Client: The surface in question belongs to a carboxypeptidase regulatory-like domain-containing protein from Planctomycetota. The binder, a nanobody, covers a patch where strands meet loops, with greasy side chains next to charged and polar ones. These are the two starting sequences.

Target: MPLRKLFFVTLLFVTLNGCSSRNPDWKETIPVTGVIHVDGEPAEGIHIKFHPKEGVDTDQTTETKAISDAEGKFTASTYELNDGAPVGEYTLTFEWLKLNPVSMQFGDDQLRGKYSKPDKSEHSVTVASGTPVDIGTIELKGKK

Starting nanobody: EVQLVESGGGLVQAGGSLRLSCVASGIGFGGGLNAWYRQPPGNERDWVATIYFGNTYYADSVKGRFTVSRDNAKNTLYLQMNSLEPEDTATYYCWDYFFAIWGQGTLVTVSS

Folding the sequences together gives this model.
Amino acid sequence: MPLRKLFFVTLLFVTLNGCSSRNPDWKETIPVTGVIHVDGEPAEGIHIKFHPKEGVDTDQTTETKAISDAEGKFTASTYELNDGAPVGEYTLTFEWLKLNPVSMQFGDDQLRGKYSKPDKSEHSVTVASGTPVDIGTIELKGKK
Amino acid sequence: EVQLVESGGGLVQAGGSLRLSCVASGIGFGGGLNAWYRQPPGNERDWVATIYFGNTYYADSVKGRFTVSRDNAKNTLYLQMNSLEPEDTATYYCWDYFFAIWGQGTLVTVSS
């Protein structure tokens, strides 16, 4: 008796859904999310950079970053939007940048460099394989 | 990888309207800052409009005639162009700040 092709199509569909479309040369990335508050309020336009504590991987250099939305929420991106960060330990830096619509350039950091130095950062995150990270709310101070 | 693909260009009479679309393949636009630029024939690429989260900004030459918008659910950036003039003739490009990528462009020709 011939096998029903519906079962083969179902199996193929399941295997296709199990295959990643990501570039095989890319590092695994793990979802990382959080929320930024400045002076107790959600802050839009906070640029977040993830600095590897063990230094830059010169064999596969990556840059992991995010920008907070109107609710202060951010999701890390490395190769694609919201794909997360490679496994490792990071210090986080923050800059609050306002777009200058005439020049199309970002202005000075509204936090005046208070959170932009990785060697002075008190904010860190550990990213482990198979474990999405929710950093929670990060409280920054905008007033002197 | 994220790719930006513009569409909606074409030939239109002066005074007419067009709506351009820019679709971000994959899971969408990055960090909330997108723009339209245009390159008139034989000229440099000029800034047209920017959307940064909920805020919009326009070059003086298009203010009141063009509207930029973004539908995050559809991963699509729009440029509504009204009251078109022959000087609006250009290849229009979509841009994403976060990934630093451009679309391939869509040609708009405005005839007098």
């Amino acid at each position: 008796m011939p096998l029903r092709k519906l079962f083969f199509v179902t199996l193929l569909f399941v295997t296709l859904n199990g295959c990643s479309s990501r570039n095989p040369d890319w590092k695994e990335t793990i979802p990382v999310t959080g929320v930024i508050h400045v002076d107790g309020e959600p802050a839009e336009g906070i640029h977040i950079k993830f600095h590897p504590k063990e230094g830059v991987d010169t064999d596969q250099t990556t840059e992991t970053k995010a920008i907070s939305d109107a609710e202060g929420k951010f999701t890390a991106s490395t190769y694609e939007l919201n794909d997360g960060a490679p496994v490792g330990e990071y210090t986080l830096t923050f800059e609050w940048l306002k777009l200058n619509p005439v020049s199309m350039q970002f202005g000075d950091d509204q936090l005046r460099g208070k959170y932009s130095k990785p060697d002075k950062s008190e904010h860190s995150v550990t990213v482990a394989s198979g474990t999405p990270v929710d950093i929670g709310t990060i409280e920054l101070k905008g007033k002197k | 990888e994220v790719q930006l693909v513009e569409s909606g260009g074409g030939l239109v009479q002066a005074g007419g309207s067009l709506r351009l679309s820019c679709v971000a393949s994959g899971i969408g636009f990055g960090g909330g800052l997108n723009a339209w630029y245009r390159q008139p024939p034989g000229n440099e690429r000029d800034w047209v409009a920017t959307i940064y989260f909920g805020n919009t900004y326009y070059a003086d030459s298009v203010k009141g005639r063009f509207t930029v918008s973004r539908d995050n659910a559809k991963n699509t950036l729009y440029l509504q162009m009204n009251s078109l003039e022959p000087e609006d003739t250009a290849t229009y490009y979509c841009w994403d700040y976060f990934f630093a990528i451009w679309g391939q462009g869509t040609l708009v020709t405005v005839s007098s």

Which residues meet there?

Consultant: On the target, L99, P101, M104 and F106 form a mostly greasy area, H47 and K65 to I67 lie on strands, and E44, S77, E80 and L81 sit in loops. On the binder, CDR1 places L33 on L99 and F106, and I27 on L81 and N82. From CDR2, T50 packs on M104, Y52 on L99 and F106, F53 on E44, and Y57 on L99 and P101. CDR3 brings Y97 to H47 and F106, F98 to K65, A66, I67 and S77, and F99 to E80 and L81. The backbone of F98 also hydrogen-bonds to K65. In the framework, W47 packs on M104, while E1 reaches W26 and E80.

All of this is computed, not measured: the structures are predicted, and the binding labels come from scoring their interfaces.

Client: With that start as the reference, take L33->W/T50->R, a bulkier ring in CDR1 and a positive charge in CDR2. How does it fare?

Consultant: It falls far behind in the prediction, so the reference stays. L33 covers L99 and F106, and T50 rests on M104; with both mutations, the model finds no reliable placement for the binder. Tryptophan may be too large for the leucine's space, and arginine brings charge to a greasy methionine, but the pair cannot be separated.

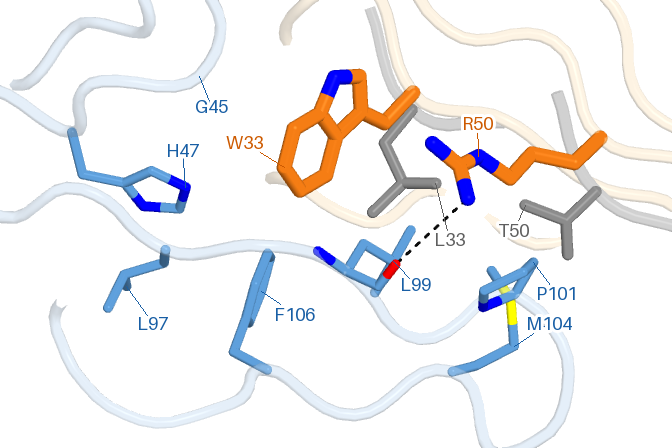
L33->W/T50->R in close-up, old side chains gray, new ones orange, and target residues G45, H47, L97, L99, P101, M104 and F106 blue. Each close-up shows one of several predicted models, with close polar atoms joined by dashes; some don't hold up in repeat predictions, and the text doesn't count them.

Client: What about G31->L/L33->V, which adds a greasy side chain at one CDR1 position and trims one at another?

Consultant: This design is predicted to be damaging, and the reference is unchanged. G31 only grazes I67, whereas L33 packs on L99 and F106. Neither new residue gets a trustworthy pose. Valine is shorter than leucine, so it probably covers less of that greasy pair, though G31->L may share the blame.

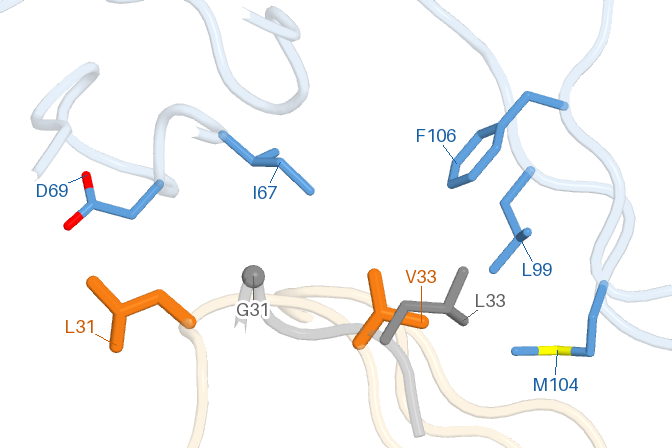
G31->L/L33->V, shown with target residues I67, D69, L99, M104 and F106.

Client: Next, I27->F/F53->K. The first puts an aromatic ring in CDR1; the second swaps a ring in CDR2 for a positive charge.

Consultant: Affinity is expected to be reduced, and the reference holds. I27 packs on L81 and N82 and F53 on the target's E44, but the changed binder has no dependable pose. A lysine near E44 sounds attractive because the charges are opposite. The prediction suggests that this attraction, if it forms at all, is not enough to rescue the pair.

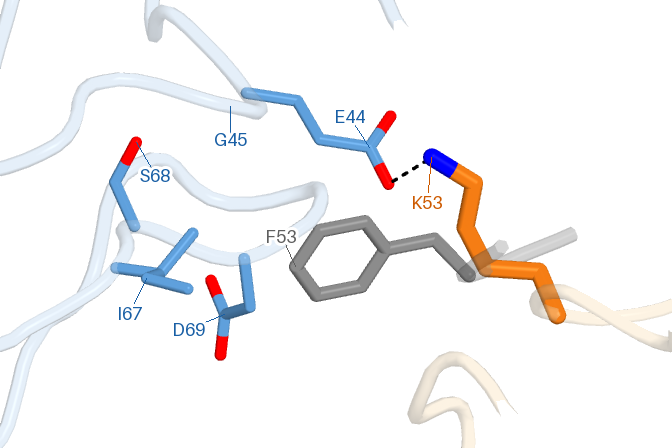
The F53->K mutation, with target residues E44, G45, I67, S68, D69 drawn.

Client: L33->E/Y97->F puts an acid in CDR1 and removes a hydroxyl in CDR3. Better or worse?

Consultant: Worse than the reference, which is kept. L33 sits against L99 and F106, and Y97 against H47 and F106; neither replacement is placed with any confidence. A negative charge is likely a poor match for the greasy L99 and F106. Whether losing the tyrosine hydroxyl also matters, this design can't say.

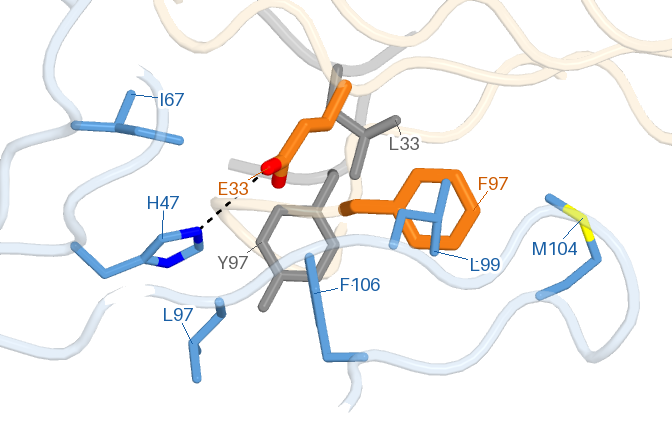
L33->E/Y97->F alongside target residues H47, I67, L97, L99, M104 and F106.

Client: Then F53->I/Y97->E, with a smaller greasy residue in CDR2 and an acid in CDR3?

Consultant: That one is predicted to be advantageous, and both mutations carry forward into a new reference. I53 still packs on E44, as F53 did. E97 keeps F106 but gives up H47. The binder shifts: Y52 gains a hydrogen bond to H47, Y57 adds M104, and F99 trades L81 for Y79. Against that, E1 leaves W26 and I27 leaves L81. With contacts both won and lost, they don't show clearly why the design improves, or which mutation helps.

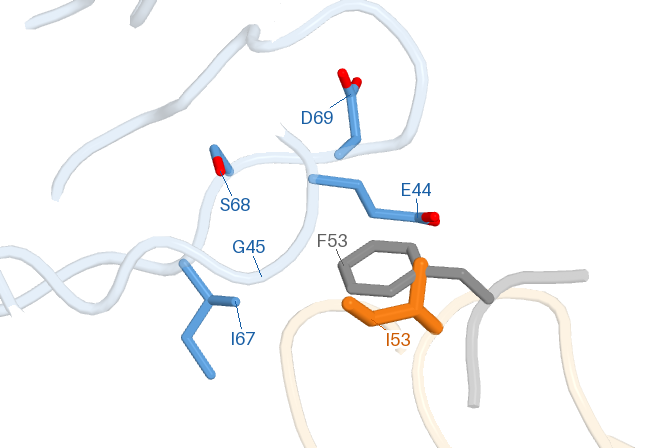
The F53->I mutation near target residues E44, G45, I67, S68 and D69.

Client: From there, I53->F/A100->D restores the CDR2 phenylalanine and adds an acid late in CDR3.

Consultant: It comes out level with the reference in the prediction, so it is tolerated but not adopted. F53 now reaches G45 and I67 as well as E44, and both I27 and F99 pack on L81. Position 100 has no steady target contact before or after. The broader ring may well explain the added reach at 53, yet the extra contacts bring no predicted gain here.

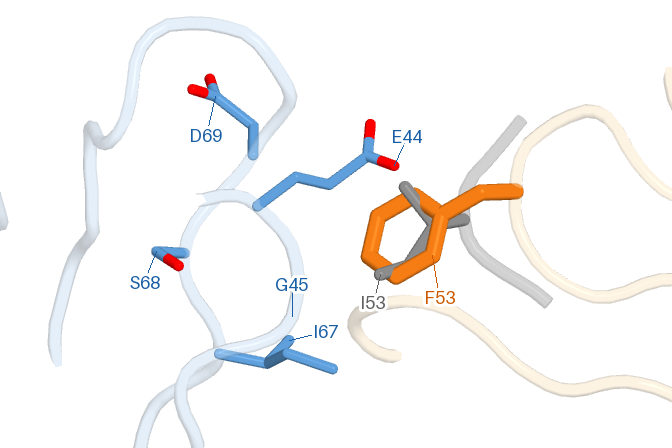
I53->F in close-up, with target residues E44, G45, I67, S68 and D69.

Client: And I53->F/G54->S, the same return to phenylalanine but with a small polar neighbor?

Consultant: Affinity is expected to be enhanced, and this becomes the reference, now with F53, S54 and E97. Again F53 spreads over E44, G45 and I67. G54 merely brushes E44, and S54 has no steady contact; Y52 also loses a hydrogen bond from its side chain to the backbone of L97. Phenylalanine's larger surface is a plausible help, but the previous design had it too without gaining, so the credit stays with the pair.

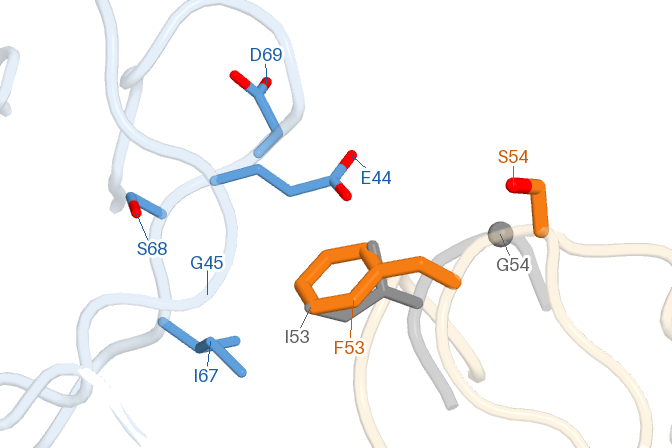
I53->F/G54->S, drawn with target residues E44, G45, I67, S68 and D69.

Client: Now G26->T/F99->K, a slightly larger residue at the start of CDR1 and a lysine for a phenylalanine in CDR3.

Consultant: Far behind the reference in the prediction, so it is dropped. F99 packs on Y79, E80 and L81, while G26 just skims E80. The model can't settle the altered binder on the target. Lysine could in principle attract E80, but it is probably a weak substitute for an aromatic ring beside Y79 and L81. G26->T remains a possible contributor.

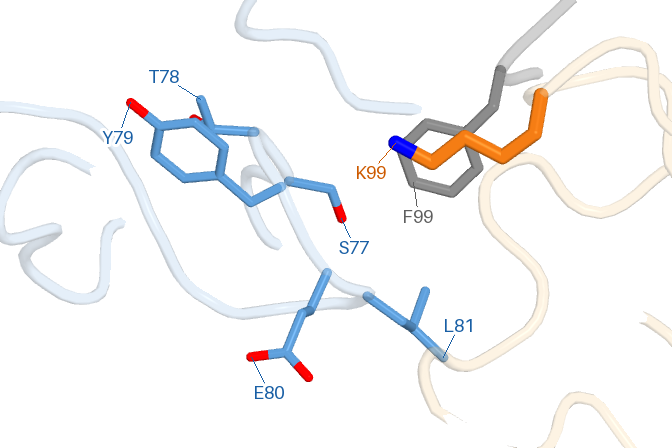
F99->K beside target residues S77, T78, Y79, E80 and L81.

Client: Does G28->L/F98->E do any better? It adds bulk in CDR1 and an acid in the middle of CDR3.

Consultant: No, it is predicted to be strongly damaging, and the reference remains. F98 packs on K65, A66, I67 and S77, with its backbone hydrogen-bonded to K65; G28 has only a glancing contact with L81. No credible pose survives. Glutamate might pair with K65, but it lacks the greasy ring that covers A66 and I67, a likely cost. G28->L clouds the reading.

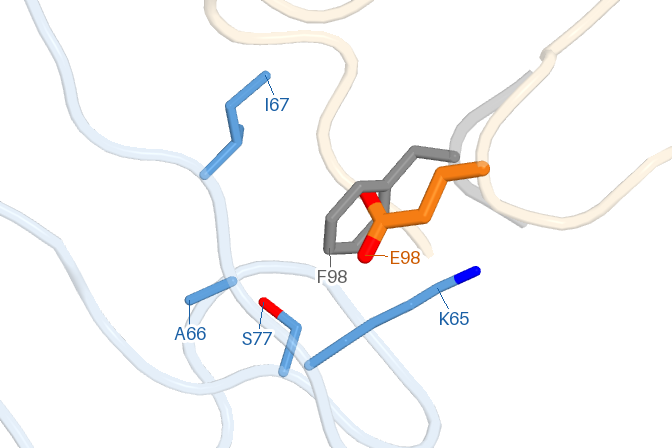
F98->E laid onto the earlier design's pose, with target residues K65, A66, I67 and S77.

Client: G26->A/Y52->P makes a tiny change in CDR1 and a drastic one in CDR2. What follows?

Consultant: A large predicted loss follows, and the reference is retained. A26 grazes E80 just as G26 does. Y52 hydrogen-bonds to H47 and packs on L99 and F106, but P52 only brushes E44. The pose shifts too: Y37 picks up P101 and M104, while L33 loses F106, W47 loses M104 and Y57 loses L99. The missing aromatic tyrosine is the likelier problem, though the design doesn't isolate it.

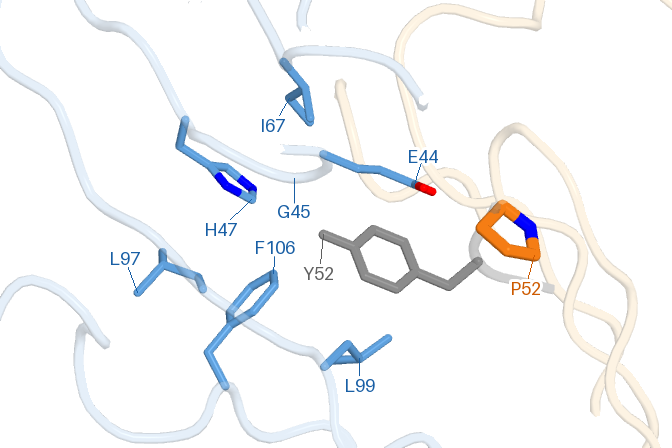
Y52->P, with target residues E44, G45, H47, I67, L97, L99 and F106.

Client: Consider E97->M/F98->K, which turns an acid greasy and a ring positive, side by side in CDR3.

Consultant: The prediction puts it far below the reference, which doesn't change. E97 packs on F106, and F98 holds the K65, A66, I67 and S77 surface. Both lose any reliable placement. Lysine would bring a positive charge toward K65, itself positive, so repulsion is a reasonable suspicion. What methionine does at 97 can't be read from this pair.

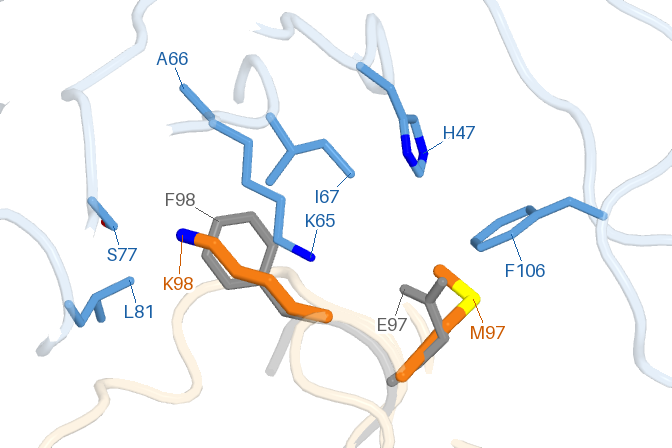
E97->M/F98->K laid onto the earlier design's pose, near target residues H47, K65, A66, I67, S77, L81 and F106.

Client: If like charges are a concern, what about E97->D/F98->D? It shortens one acid and creates another.

Consultant: Affinity is expected to be greatly reduced, so the reference stands. D98 does form a salt bridge with K65, but it also sits near E63, another acid, and the binder adopts a different pose. D97 has no steady contact where E97 had F106. One salt bridge apparently can't replace the broad packing of F98, although the shorter acid at 97 may add to the loss.

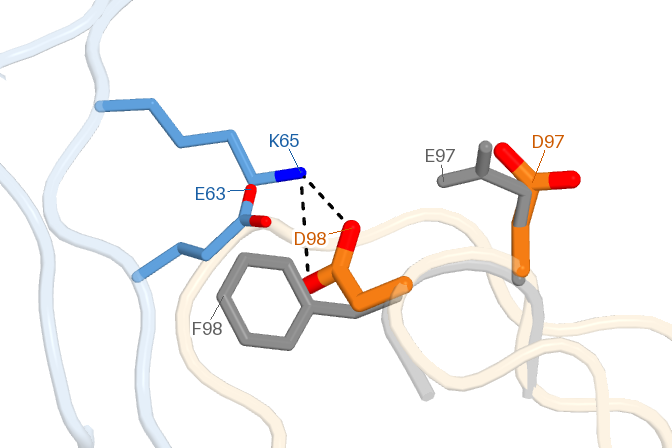
E97->D/F98->D, with the old binder laid onto the new pose and target residues E63 and K65 drawn.

Client: G28->N/Y57->H puts a polar side chain in CDR1 and a smaller, more polar ring in CDR2.

Consultant: It is predicted to be heavily damaging and isn't carried forward. N28 skims L81 much as G28 does. Y57 packs on L99, P101 and M104, whereas H57 keeps only P101. A smaller, more polar ring is probably less suited to this greasy area, but G28->N changes at the same time.

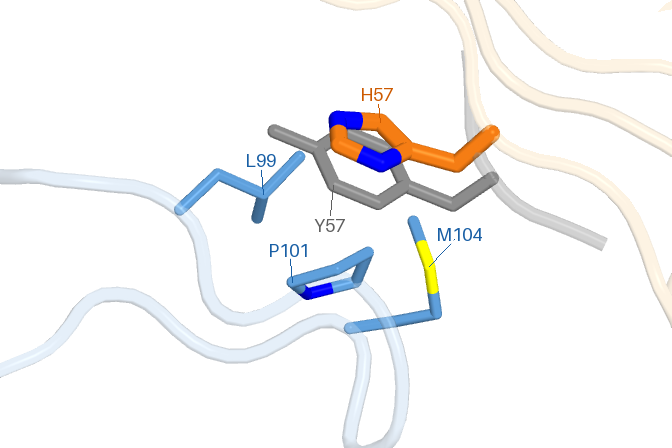
The Y57->H mutation, shown against target residues L99, P101 and M104.

Client: G28->L/G30->N leaves CDR2 and CDR3 alone and fills in two CDR1 glycines.

Consultant: Even so, it trails the reference by a wide margin in the prediction. L28 still makes only slight contact with L81, and N30 brushes L81 and N82 where G30 touched L81 alone. Elsewhere, F98 loses I67. That single lost contact hardly accounts for so large a drop, and the two glycines can't be judged separately.

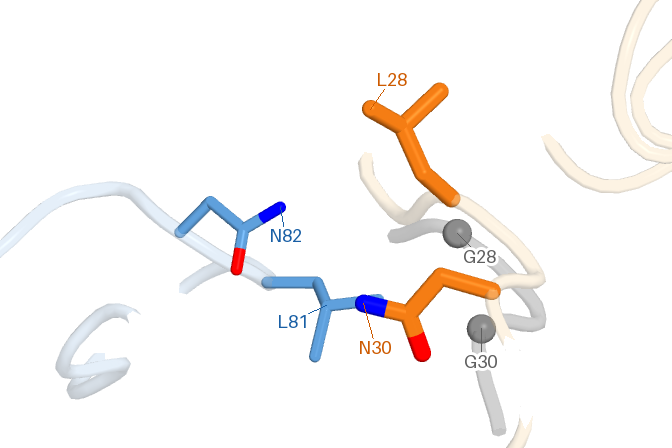
G28->L/G30->N near target residues L81 and N82.

Client: How about G31->I/E97->N, a greasy addition in CDR1 with the CDR3 acid made neutral?

Consultant: Predicted to be tolerated: it roughly matches the reference, which is kept. I31 gains packing on I67 and D69, where G31 has no steady contact, and E1 returns to W26. Meanwhile N97 only grazes F106, which E97 packs on. The gains and the loss may simply offset each other.

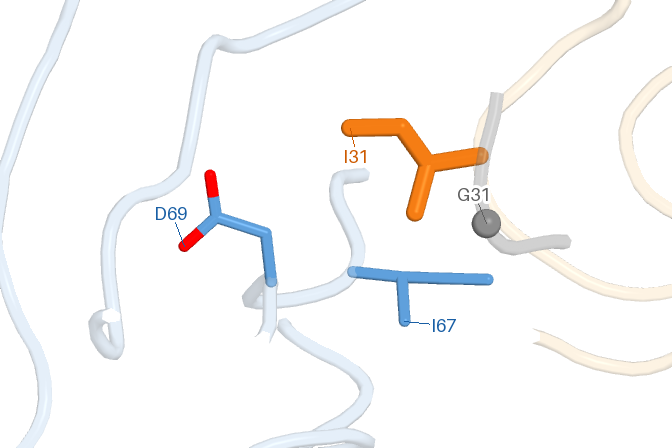
G31->I in close-up, with target residues I67 and D69.

Client: N34->L/S54->G makes one CDR1 residue greasy and returns a CDR2 position to glycine. Is that harmless?

Consultant: Far from it: the design is predicted to be severely damaging, and S54 stays in the reference. Neither position has a steady target contact in either version. The one recorded loss is E97 coming off F106, which doesn't explain the size of the fall or say which mutation causes it.

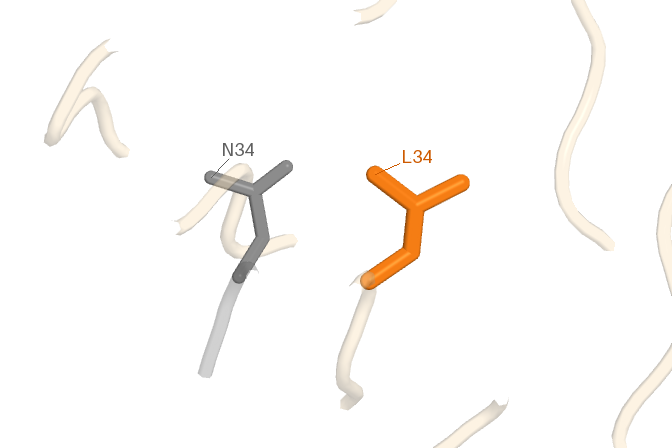
N34->L, where no target residue is close enough to be drawn.

Client: G31->D/A100->D adds two acids, one in CDR1 and one in CDR3.

Consultant: This comes out ahead in the prediction, and both mutations join the reference. D31 lightly touches D69, and D100 has no steady contact, but F53 now packs on D69 too. Two acids close together would not normally be favorable, so the contacts leave the gain largely unexplained. A100->D also appears in the earlier design that came out level, but always with a partner, so its own effect is unknown.

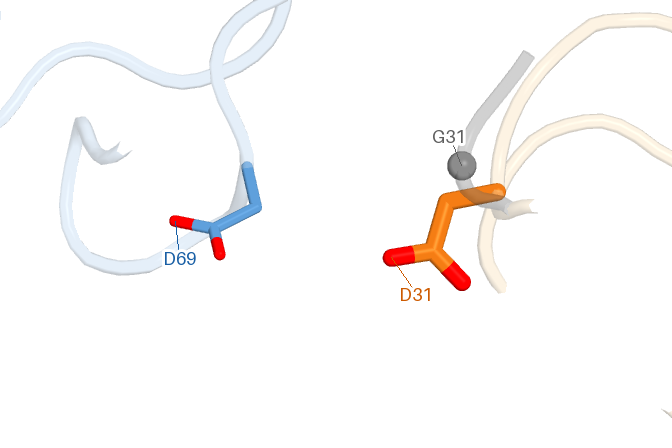
G31->D, with target residue D69.

Client: From this reference, F53->H/F98->D replaces two phenylalanines, one in CDR2 and one in CDR3.

Consultant: A steep drop in affinity is expected, and the reference is unchanged. F53 packs on E44, G45, I67 and D69, and F98 on K65, A66, I67 and S77. With both replaced, no convincing pose remains. Giving up two large greasy rings for more polar side chains is the likely weakness, with the shares of each unknown.

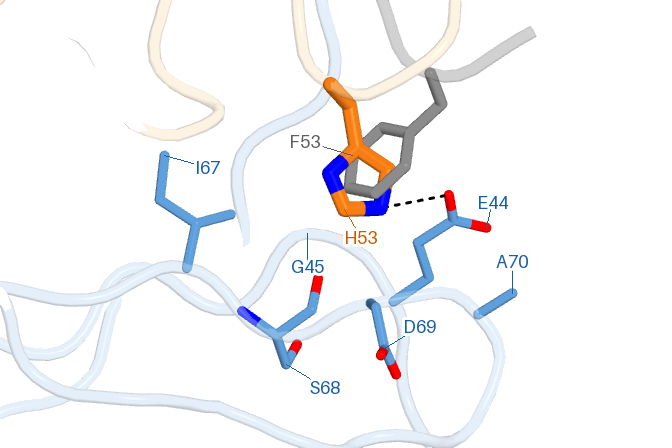
F53->H among target residues E44, G45, I67, S68, D69 and A70.

Client: Which design stands at the end, and how does it compare with the start?

Consultant: The reference with G31->D/G54->S/Y97->E/A100->D is the overall best. It is predicted to bind far better than the start, and the model is confident about its interface. Whether it really binds is unknown.

Final nanobody: EVQLVESGGGLVQAGGSLRLSCVASGIGFGDGLNAWYRQPPGNERDWVATIYFSNTYYADSVKGRFTVSRDNAKNTLYLQMNSLEPEDTATYYCWDEFFDIWGQGTLVTVSS

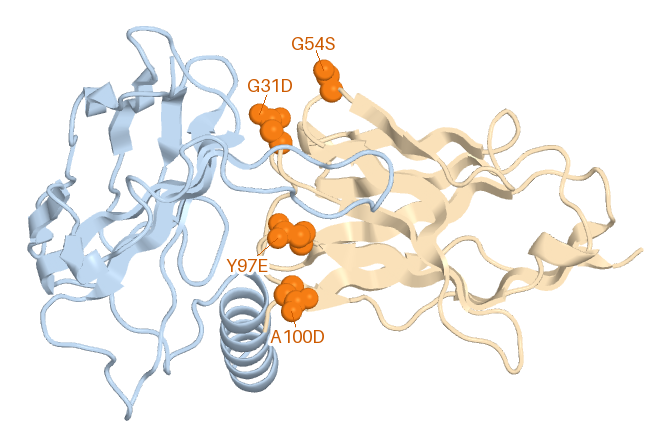
The whole final complex, target pale blue and binder pale orange, with the side chains that differ from the start as orange spheres.

Client: What, then, does this target want from a binder?

Consultant: The predictions favor large aromatic side chains at the center. F98 is the clearest case: glutamate, lysine and aspartate all do far worse there, though always with a second mutation. It spans K65, A66, I67 and S77, and its backbone bonds to K65. F99 seems to do a similar job on Y79, E80 and L81, on the evidence of one paired design.

The greasy area of L99, P101, M104 and F106 appears to want L33, Y52 and Y57, with W47 and T50 on M104. At 33, larger, shorter and charged replacements all lose, each in a pair. At 53, phenylalanine covers the most, isoleucine is workable, and lysine and histidine appear only in losing pairs.

Glutamate at 97 belongs to the best design, and asparagine is tolerated alongside G31->I; the other replacements come with changes at L33 or F98, so they say less. Aspartate at 31 and 100 and serine at 54 arrive in winning pairs, without contacts that explain them.

What to avoid is trading a ring for a charge just because an opposite charge is nearby. Lysine near E44 or E80 and acids near K65 all sit in losing designs. Filling the glycines at 26, 28 and 30 also looks risky, since every pair that does so falls far behind, though the partner may be to blame. Mutating these positions one at a time would settle much of that doubt.